# Fitting a minibinder to an XRE family regulator from Kocuria

How does a small helical protein grip a surface that is part oily and part charged? At this site, leucine and alanine side chains lie close to arginines and an aspartate. A binder has to cover the nonpolar patches while giving any charge it buries a partner to replace water.

The target is an XRE family transcriptional regulator from Kocuria, or possibly one domain of it: MQYLRSVLPHGTISVMTTHKQLALSIRSRMALRDMTQAGLADAIGMGRSALSARMGGSREFTFSELQAIAAALGVSLRDLLPATEEEQR

The starting design is a 93-residue minibinder: SLERALLREVERLAEEVARRRVARYEREGERRMAELRAASDPAERARIREAIENDAQDLDDALENLEALVIVIKQEIRRVVAALEGRPPRLNQ

Predicted complex (target, then binder):
């Protein structure tokens, strides 16, 4: 699933890029809403330390976690995910 | 150039936003320190100390988030300018 990973029905979403690009997308949208990690963690029902571990890259986000984050940030999951070859066409 | 001017303006605005966030943090910190000095109950004092630590973490988070937003905005500016000039957009341009 190397090219079409931007939309997966289940499991961990993985792209060829580092966790840094996903964290960049999440953090930039948190800035637009003036939302802290504590605020995001509360909105998605996750512990602050658990969210911090995922944002730092020591743990991966699951698909359901990314769906919850996108909802809390008021965007679609597609908009949240880093750009892919499909998005560039 | 227009691109360079736009990128400089984003940096200037980000610095101002950062300054305002730090100032807000400092005002709230002074308020919490006054609250701590007035509190005698150990549990209340512990709660206030935790709030001070949470505020510091929240500031660090906010500044990292602002930095991320600046990166994304600059990427979009470069992409839009390239499109207006008839060049294909590239991630590293």
């Amino acid at each position: 699933m190397q090219y079409l990973r931007s939309v997966l029905p289940h499991g961990t979403i993985s792209v060829m890029t580092t966790h840094k690009q996903l964290a960049l997308s999440i953090r930039s949208r948190m800035a637009l809403r003036d939302m802290t990690q504590a605020g995001l963690a509360d909105a998605i029902g996750m512990g602050r330390s658990a969210l911090s571990a995922r944002m730092g890259g020591s743990r991966e986000f699951t698909f359901s976690e990314l769906q919850a984050i996108a909802a809390a940030l008021g965007v679609s999951l597609r908009d949240l995910l880093p750009a892919t070859e499909e998005e560039q066409r | 150039s227009l691109e360079r001017a736009l990128l400089r303006e984003v940096e200037r605005l980000a610095e101002e936003v950062a300054r305002r966030r730090v100032a807000r943090y400092e005002r709230e910190g002074e308020r919490r320190m006054a609250e701590l000095r007035a509190a005698s109950d150990p549990a209340e004092r512990a709660r206030i100390r935790e709030a001070i630590e949470n505020d510091a973490q929240d500031l660090d988070d906010a500044l990292e988030n602002l930095e991320a937003l600046v990166i994304v905005i600059k990427q979009e500016i470069r992409r839009v300018v390239a499109a207006l000039e008839g060049r294909p957009p590239r991630l590293n341009q």

All structures and binding outcomes here come from computation, and none has been measured.

At the start, the binder's second helix makes most of the contacts. Its Ala68, Leu69, Ile71 and Val72 lie along a target helix bearing Leu24, Arg27, Ser28, Ala31 and Leu32. Binder Glu64 and Asn65 engage target Arg27, while binder Asp58 and Asp61 pair with target Arg48. From the first helix, binder Arg21 and Arg24 reach Asp34 in a target loop. Each round mutates the running best and is compared with it.

## I71K

If we swap in I71K, does the binder hold the target any differently? Yes, it is predicted to lose some hold. Binder Ile71, on the second helix, rests against target Leu24, and lysine keeps that contact. A flexible chain with a charged tip is probably a poorer partner for leucine than a branched hydrocarbon is. The starting design remains the running best.

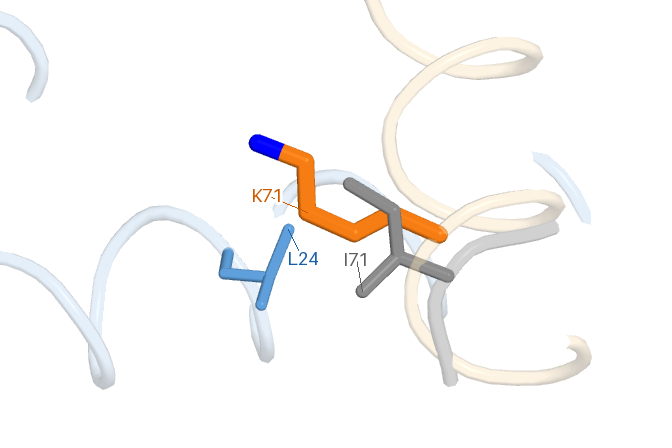
Binder mutation I71K beside target Leu24, with the old side chain gray, the new one orange and target residues blue. Throughout, dashed lines are the polar contacts of just the one model drawn; the text counts only contacts that most of the models share.

## R21H+A68P

Is R21H+A68P deleterious to binding? Yes, severely so in the prediction, and the pair is dropped. Binder Arg21 forms a salt bridge with target Asp34, and binder Ala68 nestles against target Arg27 and Ser28, but the variant cannot be placed reliably. Proline tends to disrupt helices, and histidine is shorter than arginine and mostly uncharged, so either could contribute.

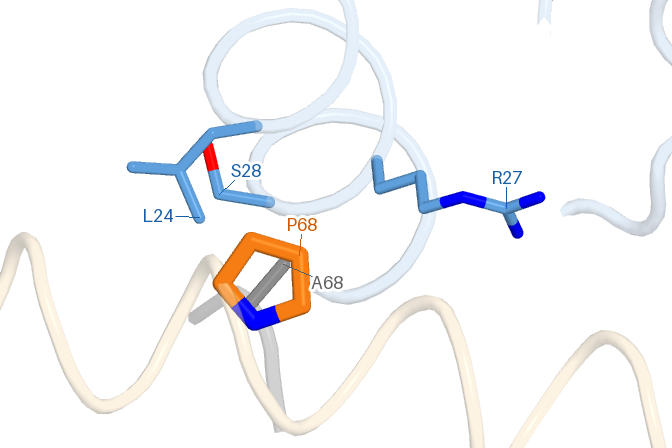
A68P, overlaid on the earlier design's pose, with target Leu24, Arg27 and Ser28.

## V80T

What does V80T do to target engagement? Probably nothing appreciable, by the prediction. Binder position 80 lies late in the second helix, and neither valine nor the similarly shaped, more polar threonine makes lasting contact with the target. Valine stays.

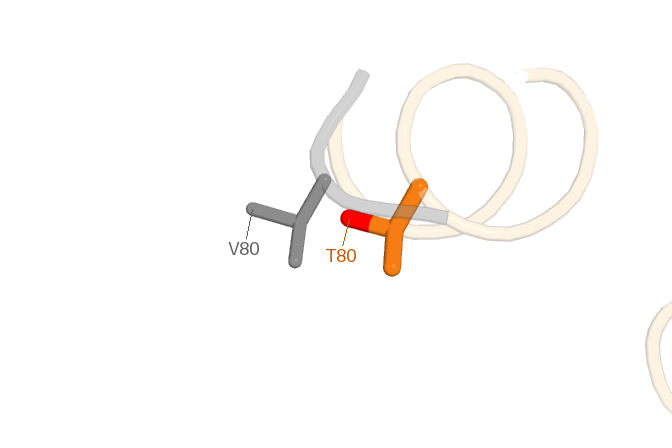
V80T, with no target residue near enough to draw.

## I73K

Does the binder hold on any differently with I73K? Not really; predicted binding is much as before. Although binder position 73 directly follows the contact residue Val72, neither isoleucine nor lysine there steadily meets the target. Neighbors in a helix point in different directions, which may explain the tolerance. The running best is unchanged.

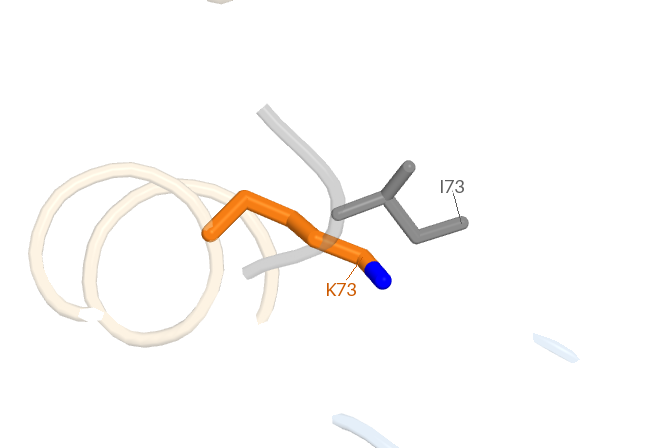
I73K, with no target residue within drawing range.

## A5E+E30A

Is A5E+E30A harmful to binding? No, it is predicted to be advantageous, and it becomes the running best. Both positions are on the binder's first helix, with no steady target contact before or after. Binder Arg21 even loses its salt bridge to target Asp34. The contacts do not explain the gain, and neither mutation can be credited alone.

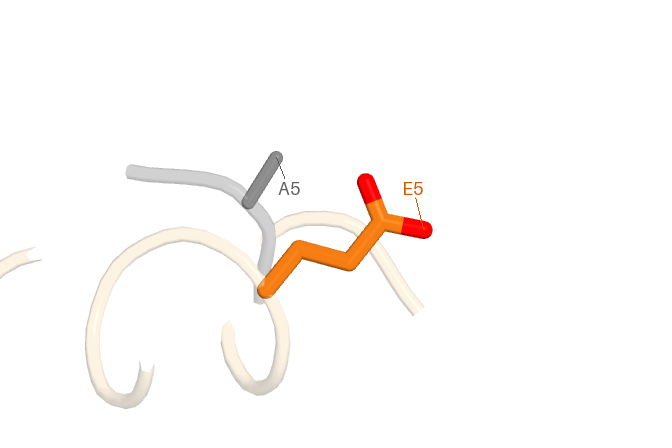
A5E, with no target residue close enough to show.

## L66I+L69V

What is the consequence of L66I+L69V for engagement? The prediction is far weaker engagement, with no dependable bound arrangement. On the second helix, binder Leu66 only grazes target Ala31, whereas Leu69 fits against target Ser28, Ala31 and Leu32. Valine may be too short for that patch, and both replacements branch next to the backbone, which suits a helix less well. Both leucines stay.

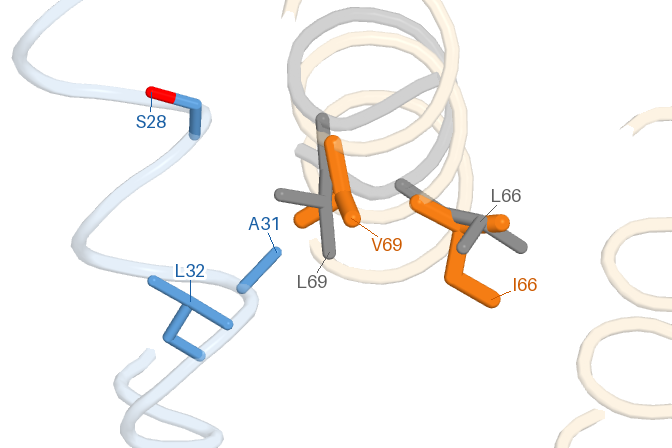
L69V and L66I, overlaid on the earlier design's pose, with target Ser28, Ala31 and Leu32.

## R21I+E26D

If we bring in R21I+E26D, does the hold change? Yes, it is predicted to weaken greatly, so the pair is discarded. In the running best, binder Arg21 just brushes target Asp34, and isoleucine loses even that. Binder position 26, also on the first helix, has no steady contact with either acid. Losing a positive charge near the target's aspartate may matter, as may aspartate's poorer fit to a helix, but the contacts say little about so large a drop.

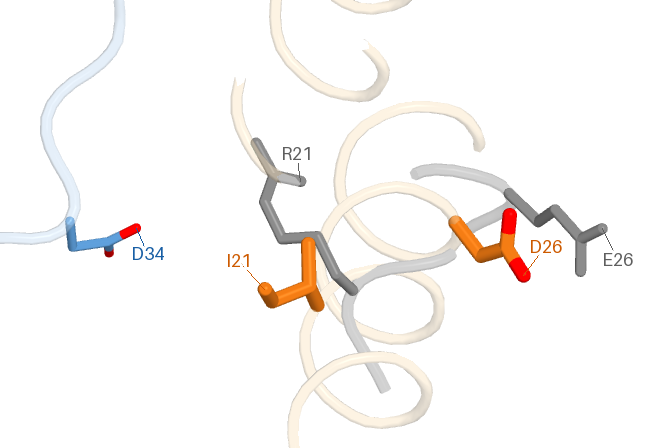
R21I and E26D, shown with target Asp34.

## L69R

Is L69R deleterious? Yes, it is predicted to be very damaging, leaving no trustworthy pose. This lone mutation replaces the binder leucine that covers target Ser28, Ala31 and Leu32. That largely nonpolar patch has no acid to pair with arginine, so the long, charged side chain is probably hard to accommodate. Leu69 is retained.

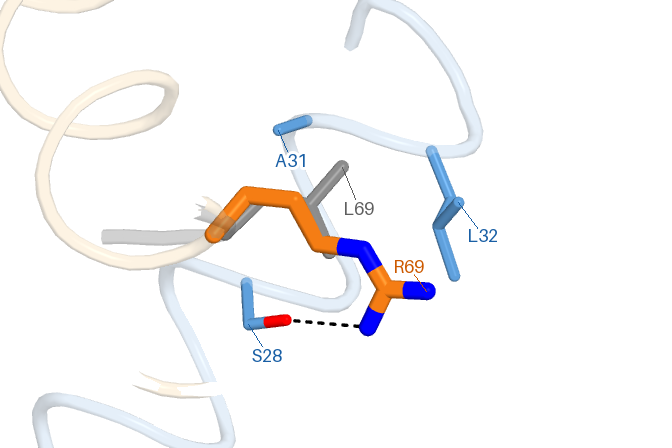
L69R with target Ser28, Ala31 and Leu32.

## L69I+I71L

What follows for engagement from L69I+I71L? Predicted engagement is much weaker, and the pair is set aside. The binder's Leu69 and Ile71 normally cover the target's Ser28, Ala31, Leu32 and Leu24, but the variant's position on the target is uncertain. Each mutation only moves a branch point, which suggests that shape matters here as well as hydrophobicity. Their separate effects are unknown.

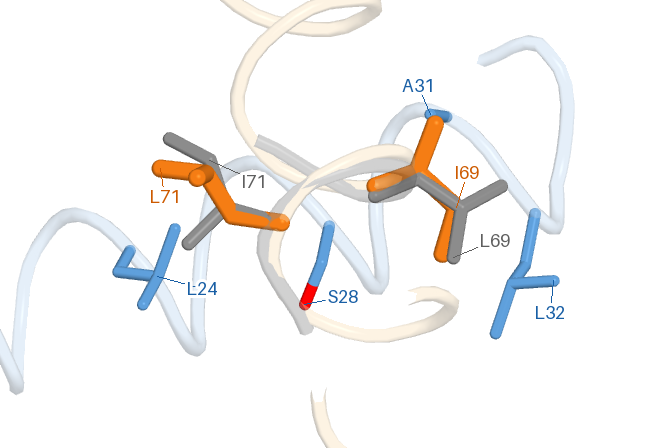
L69I and I71L with target Leu24, Ser28, Ala31 and Leu32.

## D58A+L91V

Does D58A+L91V alter the binder's hold? Yes, the modelled hold is far poorer, and neither mutation is kept. Binder Asp58, on the second helix, lies against target Thr36 and pairs with Arg48. Alanine loses the salt bridge and scarcely reaches Thr36, while neighboring binder Gln57 loses its hydrogen bond and packing with target Arg48. Binder Arg21 regains its bridge to target Asp34.

In the binder's tail, Val91 gives up only Leu91's faint touch on target Glu85. The losses around Arg48 seem the likelier cause.

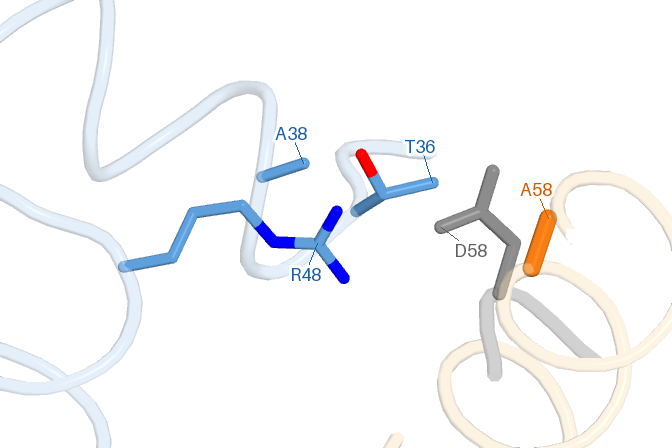
D58A with target Thr36, Ala38 and Arg48.

## N54H+V72Y

Is N54H+V72Y detrimental? Yes, strongly, according to the prediction. Both sites are on the second helix. Binder Val72 sits against target Leu24 and Ser28, which tyrosine only skims, and His54 loses Asn54's marginal contact with target Arg48. The binder shifts: its Asp61 gains contact with target Thr36, but its Gln57 and Asp58 lose their packing and salt bridge, respectively, with Arg48. The ring may be too bulky for valine's place, though it is not tested alone. The running best stands.

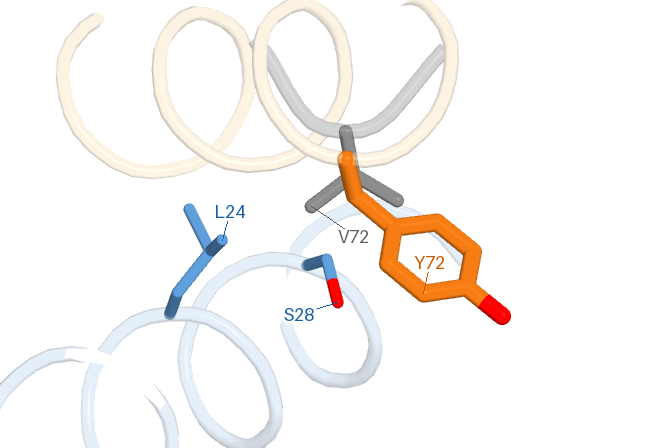
V72Y with target Leu24 and Ser28.

## A68L+I71L

How does A68L+I71L affect engagement? It is predicted to weaken it sharply, and the pair is not adopted. Binder Ala68 lies against target Arg27 and Ser28, whereas Leu68 meets Leu24 and Arg27, and binder Leu71 no longer holds target Leu24. Binder Gln57, Asp61 and Asn65 lose packing on target Arg48, Gln37 and Met30, respectively, although binder Arg21 recovers its bridge. One plausible reading is that extra bulk at 68 props the helices apart.

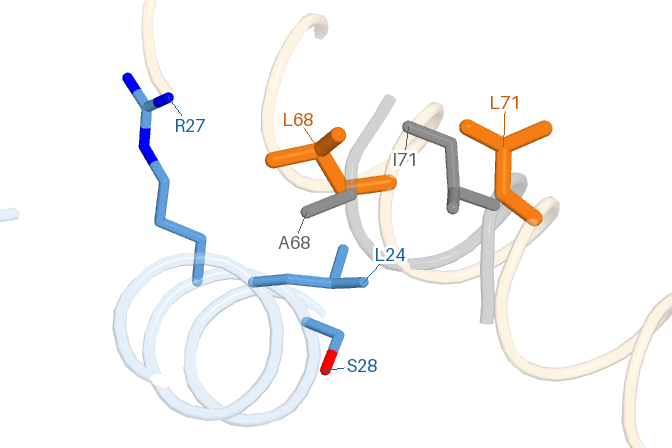
A68L and I71L with target Leu24, Arg27 and Ser28.

## D58T

With D58T swapped in, is the hold any different? Yes, it is predicted to be far weaker. Like alanine, threonine at binder position 58 loses the salt bridge to target Arg48 and hardly touches Thr36. Binder Gln57 again comes off Arg48, and the return of binder Arg21's bridge does not compensate. This single mutation suggests that a neutral hydroxyl cannot stand in for the carboxylate. Asp58 stays.

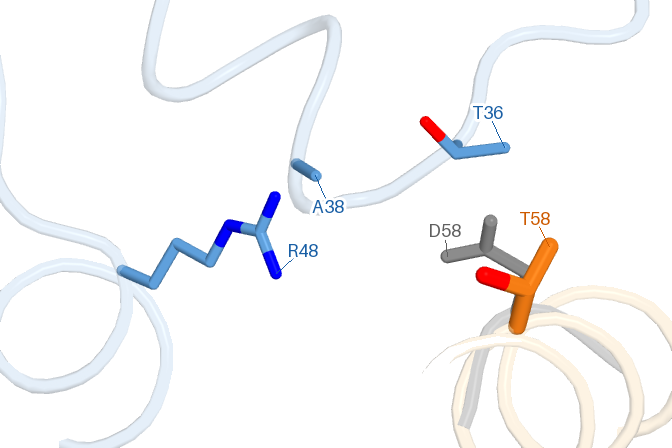
D58T with target Thr36, Ala38 and Arg48.

## A62L

Is A62L deleterious to binding? No, it is predicted to help, and it joins the running best. Binder Ala62, on the second helix, has no steady target contact, but leucine reaches Asp34 and Thr36 in the target's loop. Binder Asp61 adds packing on target Thr36 and a hydrogen bond to the backbone of Gln37, and binder Arg21 bridges to Asp34 again. Leucine probably fills an open space and steadies the polar contacts around it.

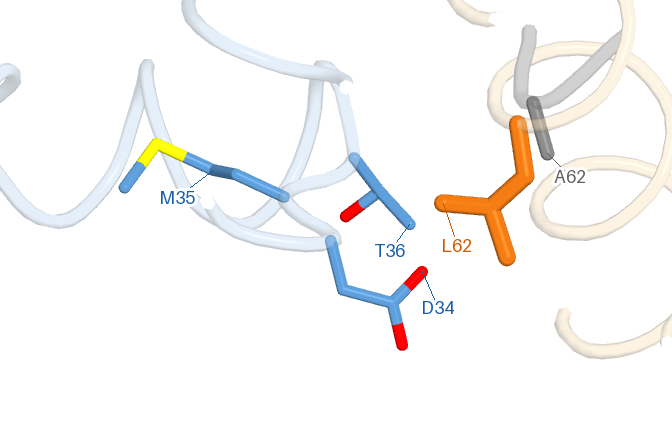
A62L with target Asp34, Met35 and Thr36.

## R21A+L91K

What is the effect of R21A+L91K on engagement? The prediction is weaker engagement, so the running best is unchanged. Alanine at binder position 21 gives up arginine's salt bridge to target Asp34, and binder Arg24 and Leu62 also lose hold of that aspartate. In the tail, Lys91 makes a salt bridge to target Glu85 where leucine had no steady contact. A new charge pair on a loop apparently does not repay the losses around Asp34.

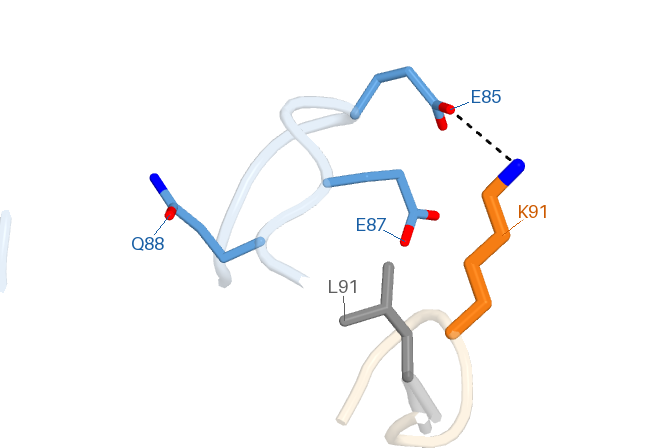
L91K with target Glu85, Glu87 and Gln88.

## R21K+Q75N

If we swap in R21K+Q75N, does the binder hold on differently? Yes, it is predicted to hold on better, and both mutations are carried forward. Binder Lys21 keeps the positive charge and the salt bridge to target Asp34. On the second helix, the shorter Asn75 gives up Gln75's glancing contact with target Leu24. The pose shifts, and binder Leu62 now also packs against target Met35. That closer fit may explain the gain, which cannot be assigned to either mutation.

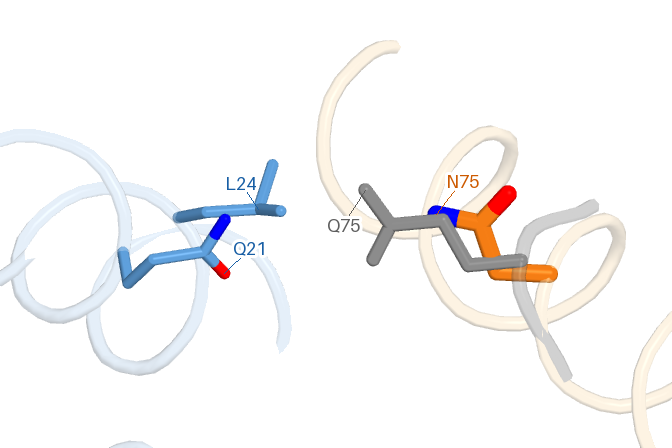
Q75N with target Gln21 and Leu24.

## G29H+V81F

Is G29H+V81F harmful to binding? No, it is predicted to be about neutral. Binder positions 29 and 81, on the first and second helices, make no steady target contact with either the old residues or the new rings. Binder Leu62 loses its contact with target Met35 at little apparent cost, so that contact may be a minor one. The pair is not kept.

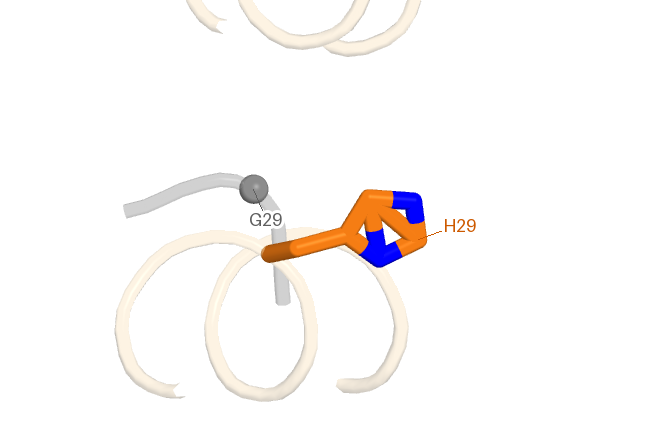
G29H, with no target residue near enough to appear.

## The design with A5E+R21K+E30A+A62L+Q75N

Which design comes out best overall? The one carrying these mutations is predicted to bind far better than the start, with a confidently modelled interface.

Its sequence is: SLERELLREVERLAEEVARRKVARYEREGARRMAELRAASDPAERARIREAIENDAQDLDDLLENLEALVIVIKNEIRRVVAALEGRPPRLNQ

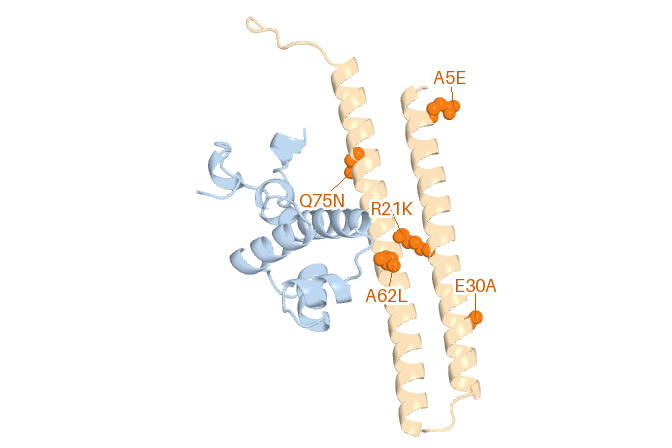
The whole final complex, with the target pale blue, the binder pale orange and side chains that differ from the start as orange spheres.

## What does this target want from a binder?

Along the target helix from Leu24 to Leu32, the predictions favor closely fitted nonpolar side chains: binder Ala68, Leu69, Ile71 and Val72. Every variant altering one of them fares worse, though only I71K and L69R are tested alone. Binder Leu62 adds useful bulk against the target loop from Asp34 to Thr36.

Around that core, the predictions favor complementary charges. Binder Lys21 and Arg24 pair with target Asp34, Glu64 with target Arg27, and Asp61 with target Arg48. Binder Asn65 hydrogen-bonds to target Arg27 and the backbone of Met35. Aspartate is also preferred at binder position 58, although in the final model it packs on target Thr36 without its earlier salt bridge.

The predictions argue against positive charge at binder positions 69 and 71 and against alanine or threonine at 58. Less certainly, since these come from paired mutations, they discourage proline or leucine at 68, a large ring at 72, swaps among branched side chains in the core and an uncharged residue at 21.